Mutating a nanobody against a DUF4440 domain-containing protein

The target is a DUF4440 domain-containing protein from Microbacteriaceae.

Target sequence: MWDDDADRYAVVVAAEIALLSSEVRTDADRVQALLAPDFAEIGASGRRWLRTETVVELSNEDSRAVPETADWLFNELSPGIVLVNYRLIAEGRESRRSSIWQLSDSGPVLRFHQGTVIPG

Starting nanobody, numbered sequentially along the chain: QVQLVESGGSLVQPGGSLRLSCAASGRTSSLDAIGWFRQAPGKEREFVAAIYLTANYMNYADSAKGRFTLSRDNTKNTVYLQMNSLKPDDTAVYYCAASLPIANVRRPELYDYWGQGTQVTVSS

Every structure here, and every gain, loss or tie in binding, is computed rather than measured.

1. The first mutation is N to Q at position 59, in the nanobody's CDR2. N59 hydrogen-bonds to the backbone of target D7 and rests against target A10. Introducing glutamine is predicted to raise binding, and this mutant becomes the baseline. Q59 keeps the A10 contact but shows no steady hydrogen bond in this model, so the contacts do not explain the gain.

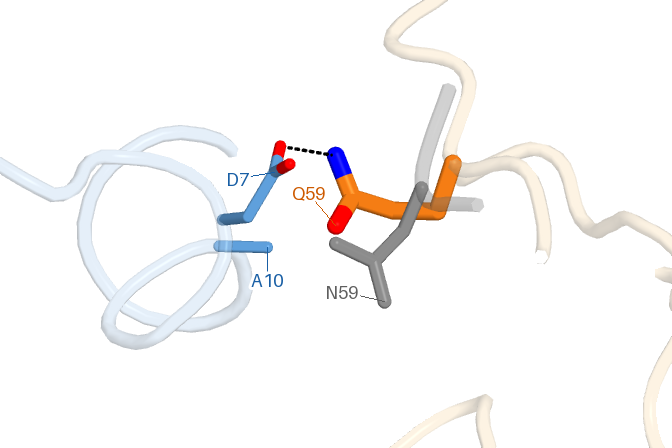
N to Q at position 59 beside target D7 and A10, with the old side chain gray, the new one orange and target residues blue. In every panel, a dashed line is a polar contact in that particular model; the discussion ignores those that don't recur across predictions.

2. In CDR1 we have D to S at position 32, where the aspartate makes no lasting contact with the target. Predicted binding trails that of the baseline by a wide margin, so D32 stays. The serine makes no lasting contact either. The cause may be indirect, perhaps a change in loop shape or overall charge.

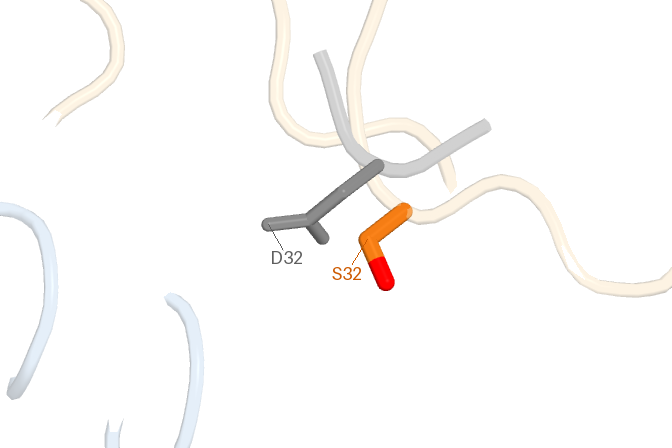
D to S at position 32, with no target residue near enough to draw.

3. This mutant combines T to L at position 54 and Y to K at position 57, both in CDR2, with R to N at position 106 in CDR3. T54 lies against target A18 and hydrogen-bonds to R30, Y57 covers target A10, V13 and A14, and the nanobody's R106 grazes D7. The computed effect is strongly unfavorable, and the baseline stands. The mutant has no reliable docked position. Putting a charged lysine where a ring covered a nonpolar helix face is a plausible cause, though any of the mutations could contribute.

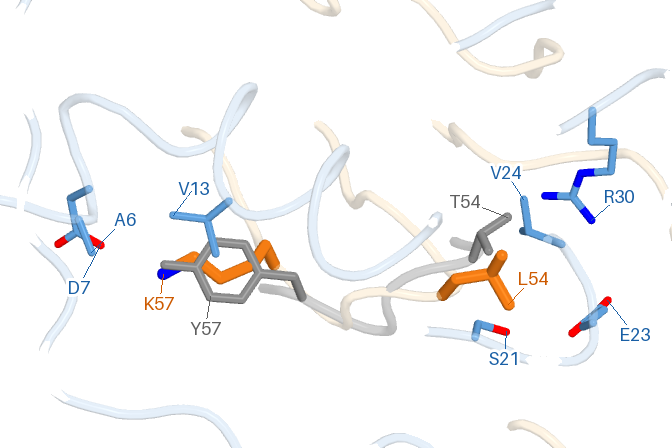
T to L at position 54 and Y to K at position 57, with target residues including D7, V13, V24 and R30.

4. Next come Y to R at position 52 and Q to K at position 59 in CDR2, with P to M at position 101 in CDR3. Y52 packs against target A10, V11 and A14 and hydrogen-bonds to the V11 backbone. Q59 touches A10, and P101 brushes target D105 and S106. The predicted grip loosens sharply, and none of these is kept. Again the model cannot place the nanobody with confidence. I suspect the new positive charges sit poorly against alanine and valine, but the effects cannot be separated.

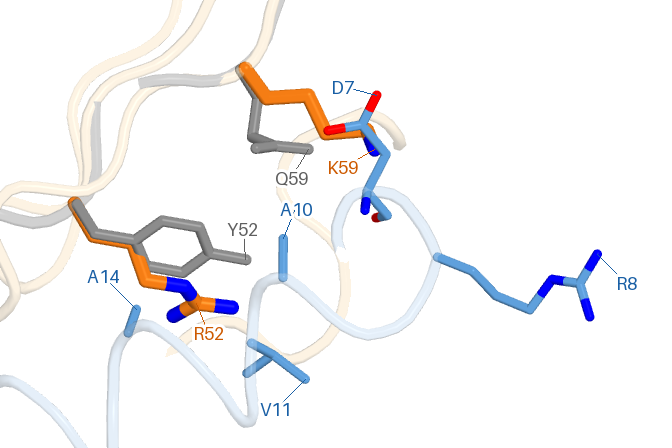
Y to R at position 52 and Q to K at position 59, laid onto the baseline's pose near target D7, A10, V11 and A14.

5. Three neighbors in CDR3 change together: P to Q at position 101, I to V at position 102 and A to H at position 103. P101 skims target D105 and S106, I102 skims V11, and A103 packs against D105. Here predicted binding improves, and all three enter the baseline. V102 settles against target A15 and P108, while Q101 only grazes S106 and H103 grazes V11. Elsewhere, the nanobody's D32 gains a salt bridge to R30, Y57 gains hydrogen bonds to D7 and the A6 backbone, and Y52 leaves V11. Such scattered changes suggest that the whole nanobody reseats, and no single mutation can take the credit.

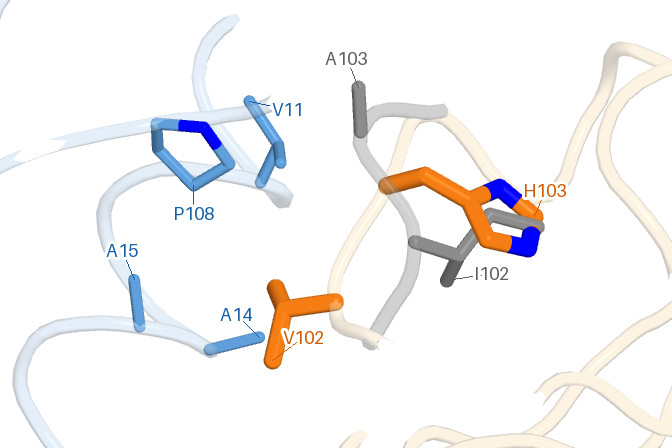
I to V at position 102 and A to H at position 103, with the old binder laid onto the new pose near target V11, A14, A15 and P108.

6. Now the mutation is V to I at position 102, restoring the original residue where valine touches target A15 and P108. In this mutant the modelled interaction is strengthened, making it the new baseline. I102 keeps those contacts and also reaches A14, although Y57 loses its hydrogen bond to D7. The extra carbon probably fills the nonpolar space between the target's helix and the strand carrying P108. This also suggests that valine was not the source of the previous gain.

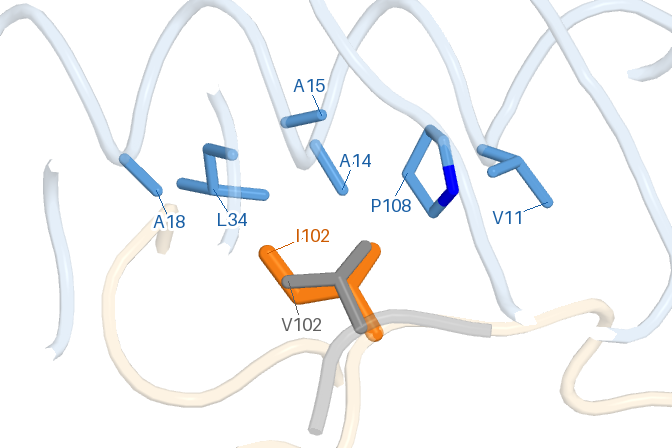
V to I at position 102 among target V11, A14, A15 and P108.

7. This mutant carries Y to N at position 52 and Y to T at position 57, plus R to H at position 107 in CDR3. Y52 lies on target A10 and A14, Y57 lies on A10 and V13 and hydrogen-bonds to the A6 backbone, and R107 just reaches D105. Introducing these mutations is expected to lower binding severely, so the baseline is unchanged. No dependable pose emerges. Small polar side chains probably cannot cover the helix as the two rings do, though position 107 may also matter.

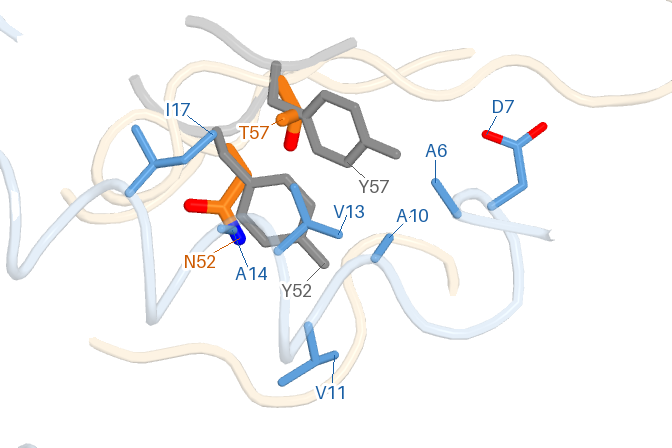
Y to N at position 52 and Y to T at position 57, laid onto the baseline's pose along target A6, A10, V13 and A14.

8. The next mutation is Q to R at position 59. In the current baseline, Q59 hydrogen-bonds to target D7 and packs against A10. Computed binding falls behind that of the baseline, and glutamine stays. R59 packs against both D7 and A10 and even forms a salt bridge with D7, so the contacts alone would suggest a gain. Perhaps the ion pair does not repay the cost of ordering and desolvating a long, charged side chain.

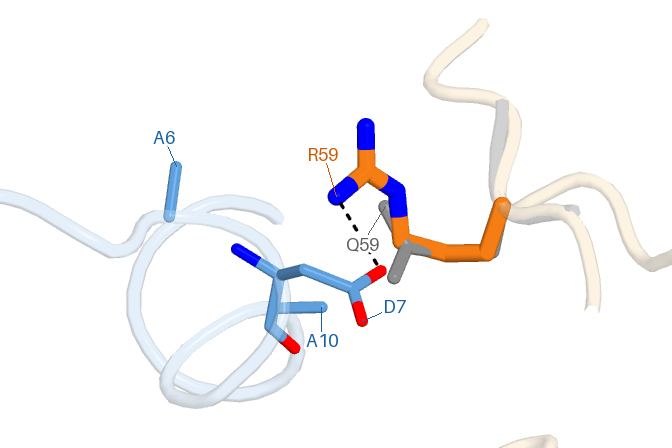
Q to R at position 59 beside target A6, D7 and A10.

9. Here Y to I at position 52 is made alone, replacing the ring that rests on target A10 and A14. The predicted effect is highly unfavorable, and Y52 is retained. The nanobody no longer has a convincing pose. Hydrophobicity by itself is evidently not enough in the model, perhaps because a short, branched side chain cannot lie across alanines as a flat ring does.

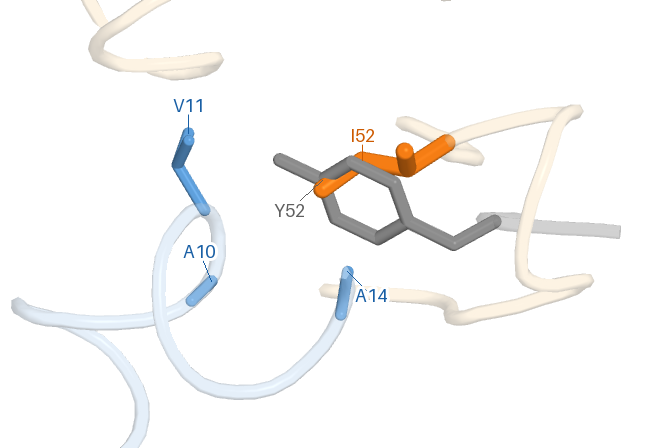
Y to I at position 52 facing target A10, V11 and A14.

10. Q to N at position 59 brings back the starting residue, in place of the glutamine that bonds to target D7 and touches A10. The predicted grip neither tightens nor loosens appreciably, and the baseline keeps Q59. N59 bonds to the D7 backbone and still touches A10, while Y52 regains V11 and I102 loses A14. Either amide seems to serve, so glutamine's earlier advantage may depend on the rest of the sequence.

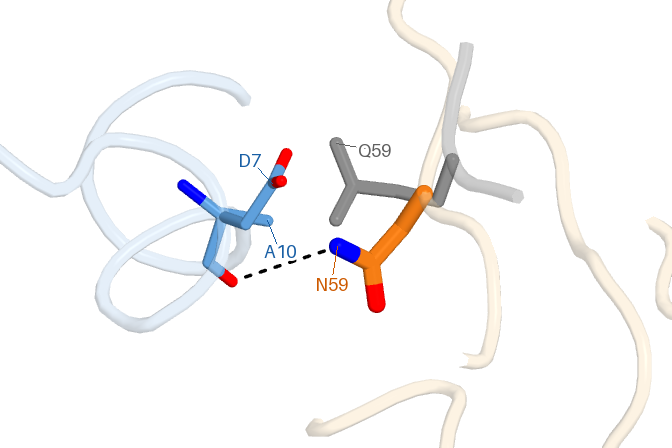
Q to N at position 59 next to target D7 and A10.

11. Y to N at position 52 is now tested by itself, again removing the ring from target A10 and A14. Modelled binding worsens greatly, and the mutant is set aside. N52 touches only A14, and the nanobody's Q59 loses its hydrogen bond to D7. This mutation alone could therefore account for the loss in mutant 7. As with isoleucine, the likely problem is poor coverage of the helix.

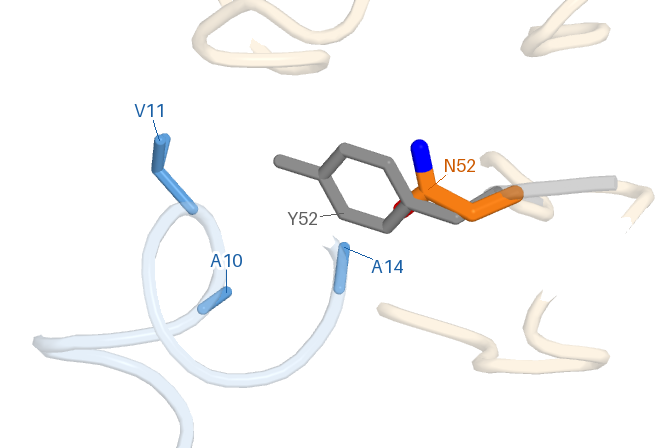
Y to N at position 52 opposite target A10, V11 and A14.

12. In CDR3 we have I to L at position 102, where isoleucine packs against target A14, A15 and P108. The predicted interaction is essentially preserved, and I102 remains in the baseline. L102 holds A15 and P108 but lets go of A14. As the two residues are isomers, nonpolar volume seems to matter more here than the exact branching.

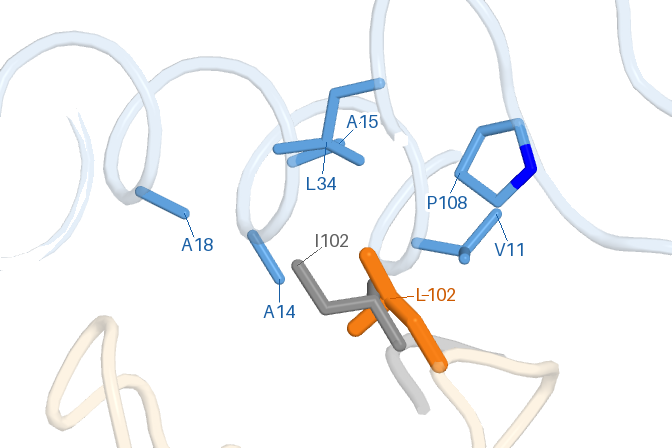
I to L at position 102 among target V11, A14, A15 and P108.

13. This CDR2 mutant has Y to F at position 52, T to S at position 54 and A to V at position 55. Y52 touches target A10 and A14, T54 touches A18 and bonds to R30, and A55 sits against A14 and I17. Introducing the set is predicted to lower binding substantially, and none of it is carried forward. F52 keeps the ring's contacts and adds V11, and V55 has the same partners as alanine. S54, however, loses A18 and R30 and only grazes A14, while Y57 loses its bond to the A6 backbone. The lost contacts at 54, crowding at 55 or the missing hydroxyl at 52 could each be responsible.

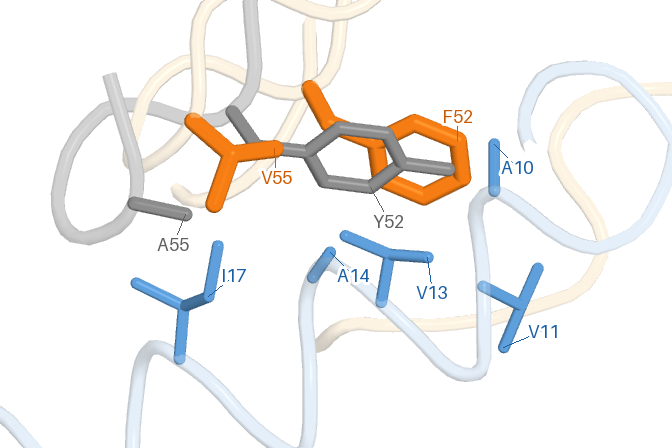
Y to F at position 52 and A to V at position 55 along target A10, V11, A14 and I17.

14. Q to Y at position 59 replaces the amide that bonds to target D7 and rests on A10. Predicted binding falls short of the baseline's, so Q59 stays. Y59 packs against D7 but gives up both the hydrogen bond and A10, and a new bond from Y57 to D7 apparently does not compensate. Together with the arginine result, this suggests that the site prefers a modestly sized amide to a large side chain.

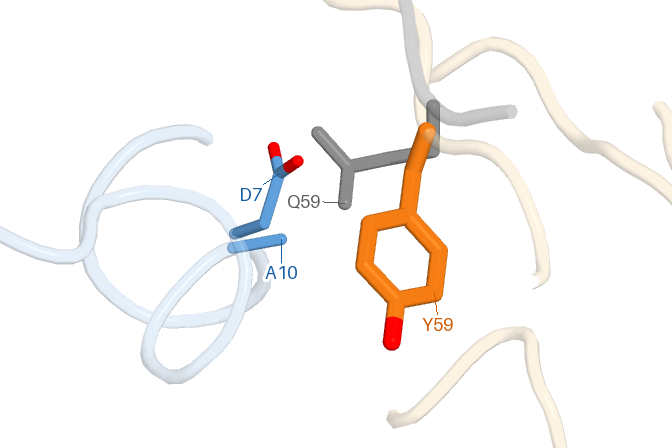
Q to Y at position 59 beside target D7 and A10.

15. Each CDR takes a mutation: D to S at position 32, T to V at position 54 and Q to I at position 101. D32 forms a salt bridge with target R30, T54 bonds to R30 and touches A18, and Q101 grazes target S106. The computed effect is favorable, and this mutant becomes the baseline. S32 has no steady partner, V54 packs against A18 and V24, I101 packs against S106, and I102 now reaches V11. Added nonpolar packing plausibly outweighs the lost polar links to R30, though no mutation is isolated. S32 was very costly in mutant 2, so either its effect depends on context or the other mutations offset it.

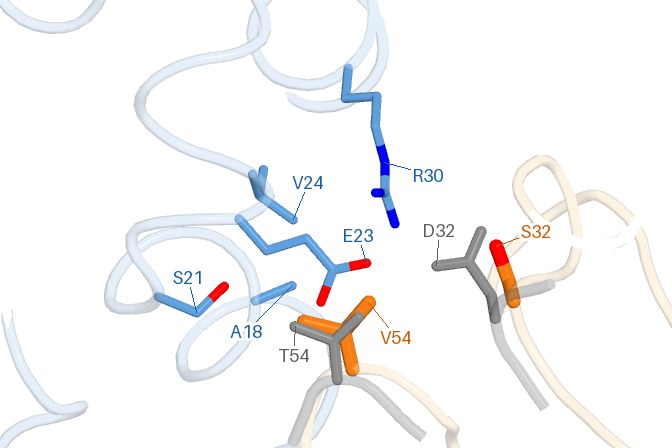
T to V at position 54 and D to S at position 32, with target A18, E23, V24 and R30.

16. I to V at position 102 shortens a side chain that now contacts target V11, A14, A15 and P108. The modelled grip loosens, and isoleucine is kept. V102 holds A14 and A15 but loses V11 and P108. This agrees with mutants 6 and 12: valine seems a little too small for a space that isoleucine or leucine can fill.

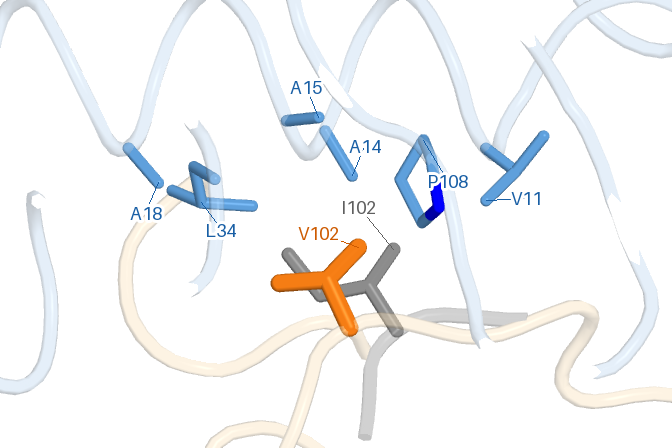
I to V at position 102 among target V11, A14, A15 and P108.

17. This mutant combines Q to Y at position 59, I to A at position 101 and R to H at position 107. Q59 bonds to target D7 and packs against D7 and A10, I101 rests on target S106, and R107 forms a salt bridge with D105. Predicted binding worsens, and the baseline stands. Y59 keeps the packing without the hydrogen bond, A101 and H107 have no lasting contacts, and I102 slips off V11 and P108. Y57 gains packing on A6 and hydrogen bonds to D7. A weaker hold by CDR3 is a likely cause, although Y59 was also unfavorable alone.

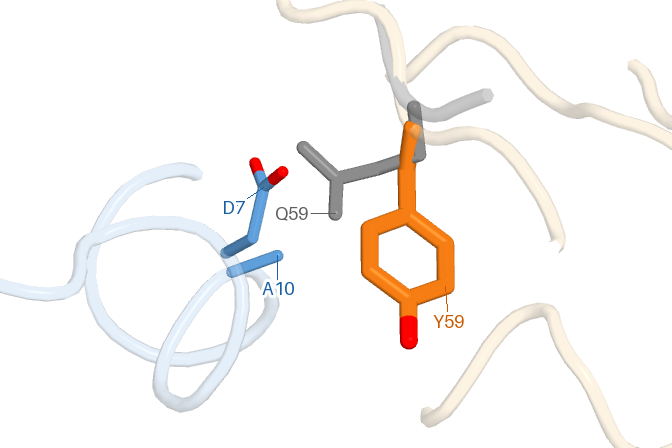
Q to Y at position 59 next to target D7 and A10.

The best design is mutant 15, which has a confidently modelled interface and is predicted to bind far better than the starting nanobody. It differs from the start in carrying S32, V54, Q59, I101 and H103.

Final sequence: QVQLVESGGSLVQPGGSLRLSCAASGRTSSLSAIGWFRQAPGKEREFVAAIYLVANYMQYADSAKGRFTLSRDNTKNTVYLQMNSLKPDDTAVYYCAASLIIHNVRRPELYDYWGQGTQVTVSS

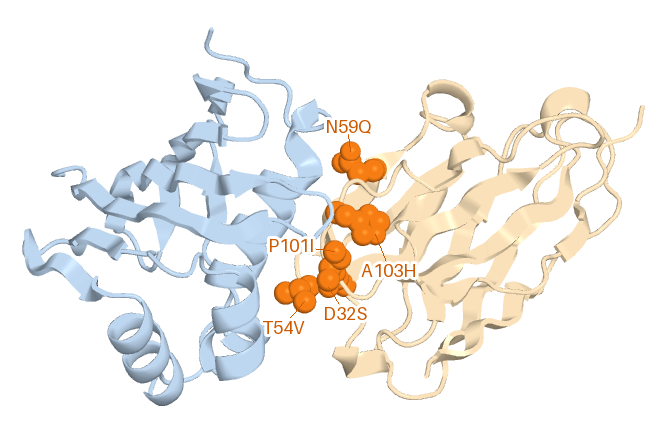
The final complex, with the target pale blue, the nanobody pale orange and the side chains that differ from the start as orange spheres.

The predictions favor broad nonpolar coverage of the target's alanine-rich helix from A10 to A18. The nanobody's Y52 lies on A10 and A14, and every mutant replacing it fares much worse. Y57 covers A10 and V13 and bonds to the A6 backbone, while the small A55 fits against A14 and I17, although neither was mutated alone. Position 102 wants an isoleucine-sized aliphatic side chain between target V11, A14, A15 and P108, with leucine about as good. V54 against A18 and V24, and I101 against S106, extend the packing, but their support comes only from a combined mutant.

Around this patch, the predictions favor a neutral amide at 59 facing target D7, and the best design also pairs framework K65 with D7 and CDR3 R107 with D105. They argue against isoleucine or asparagine at 52, valine at 102, and arginine or tyrosine at 59, even when the mutation adds a salt bridge. Position 32 calls for caution, since changing it can carry a large predicted cost even when it does not touch the target.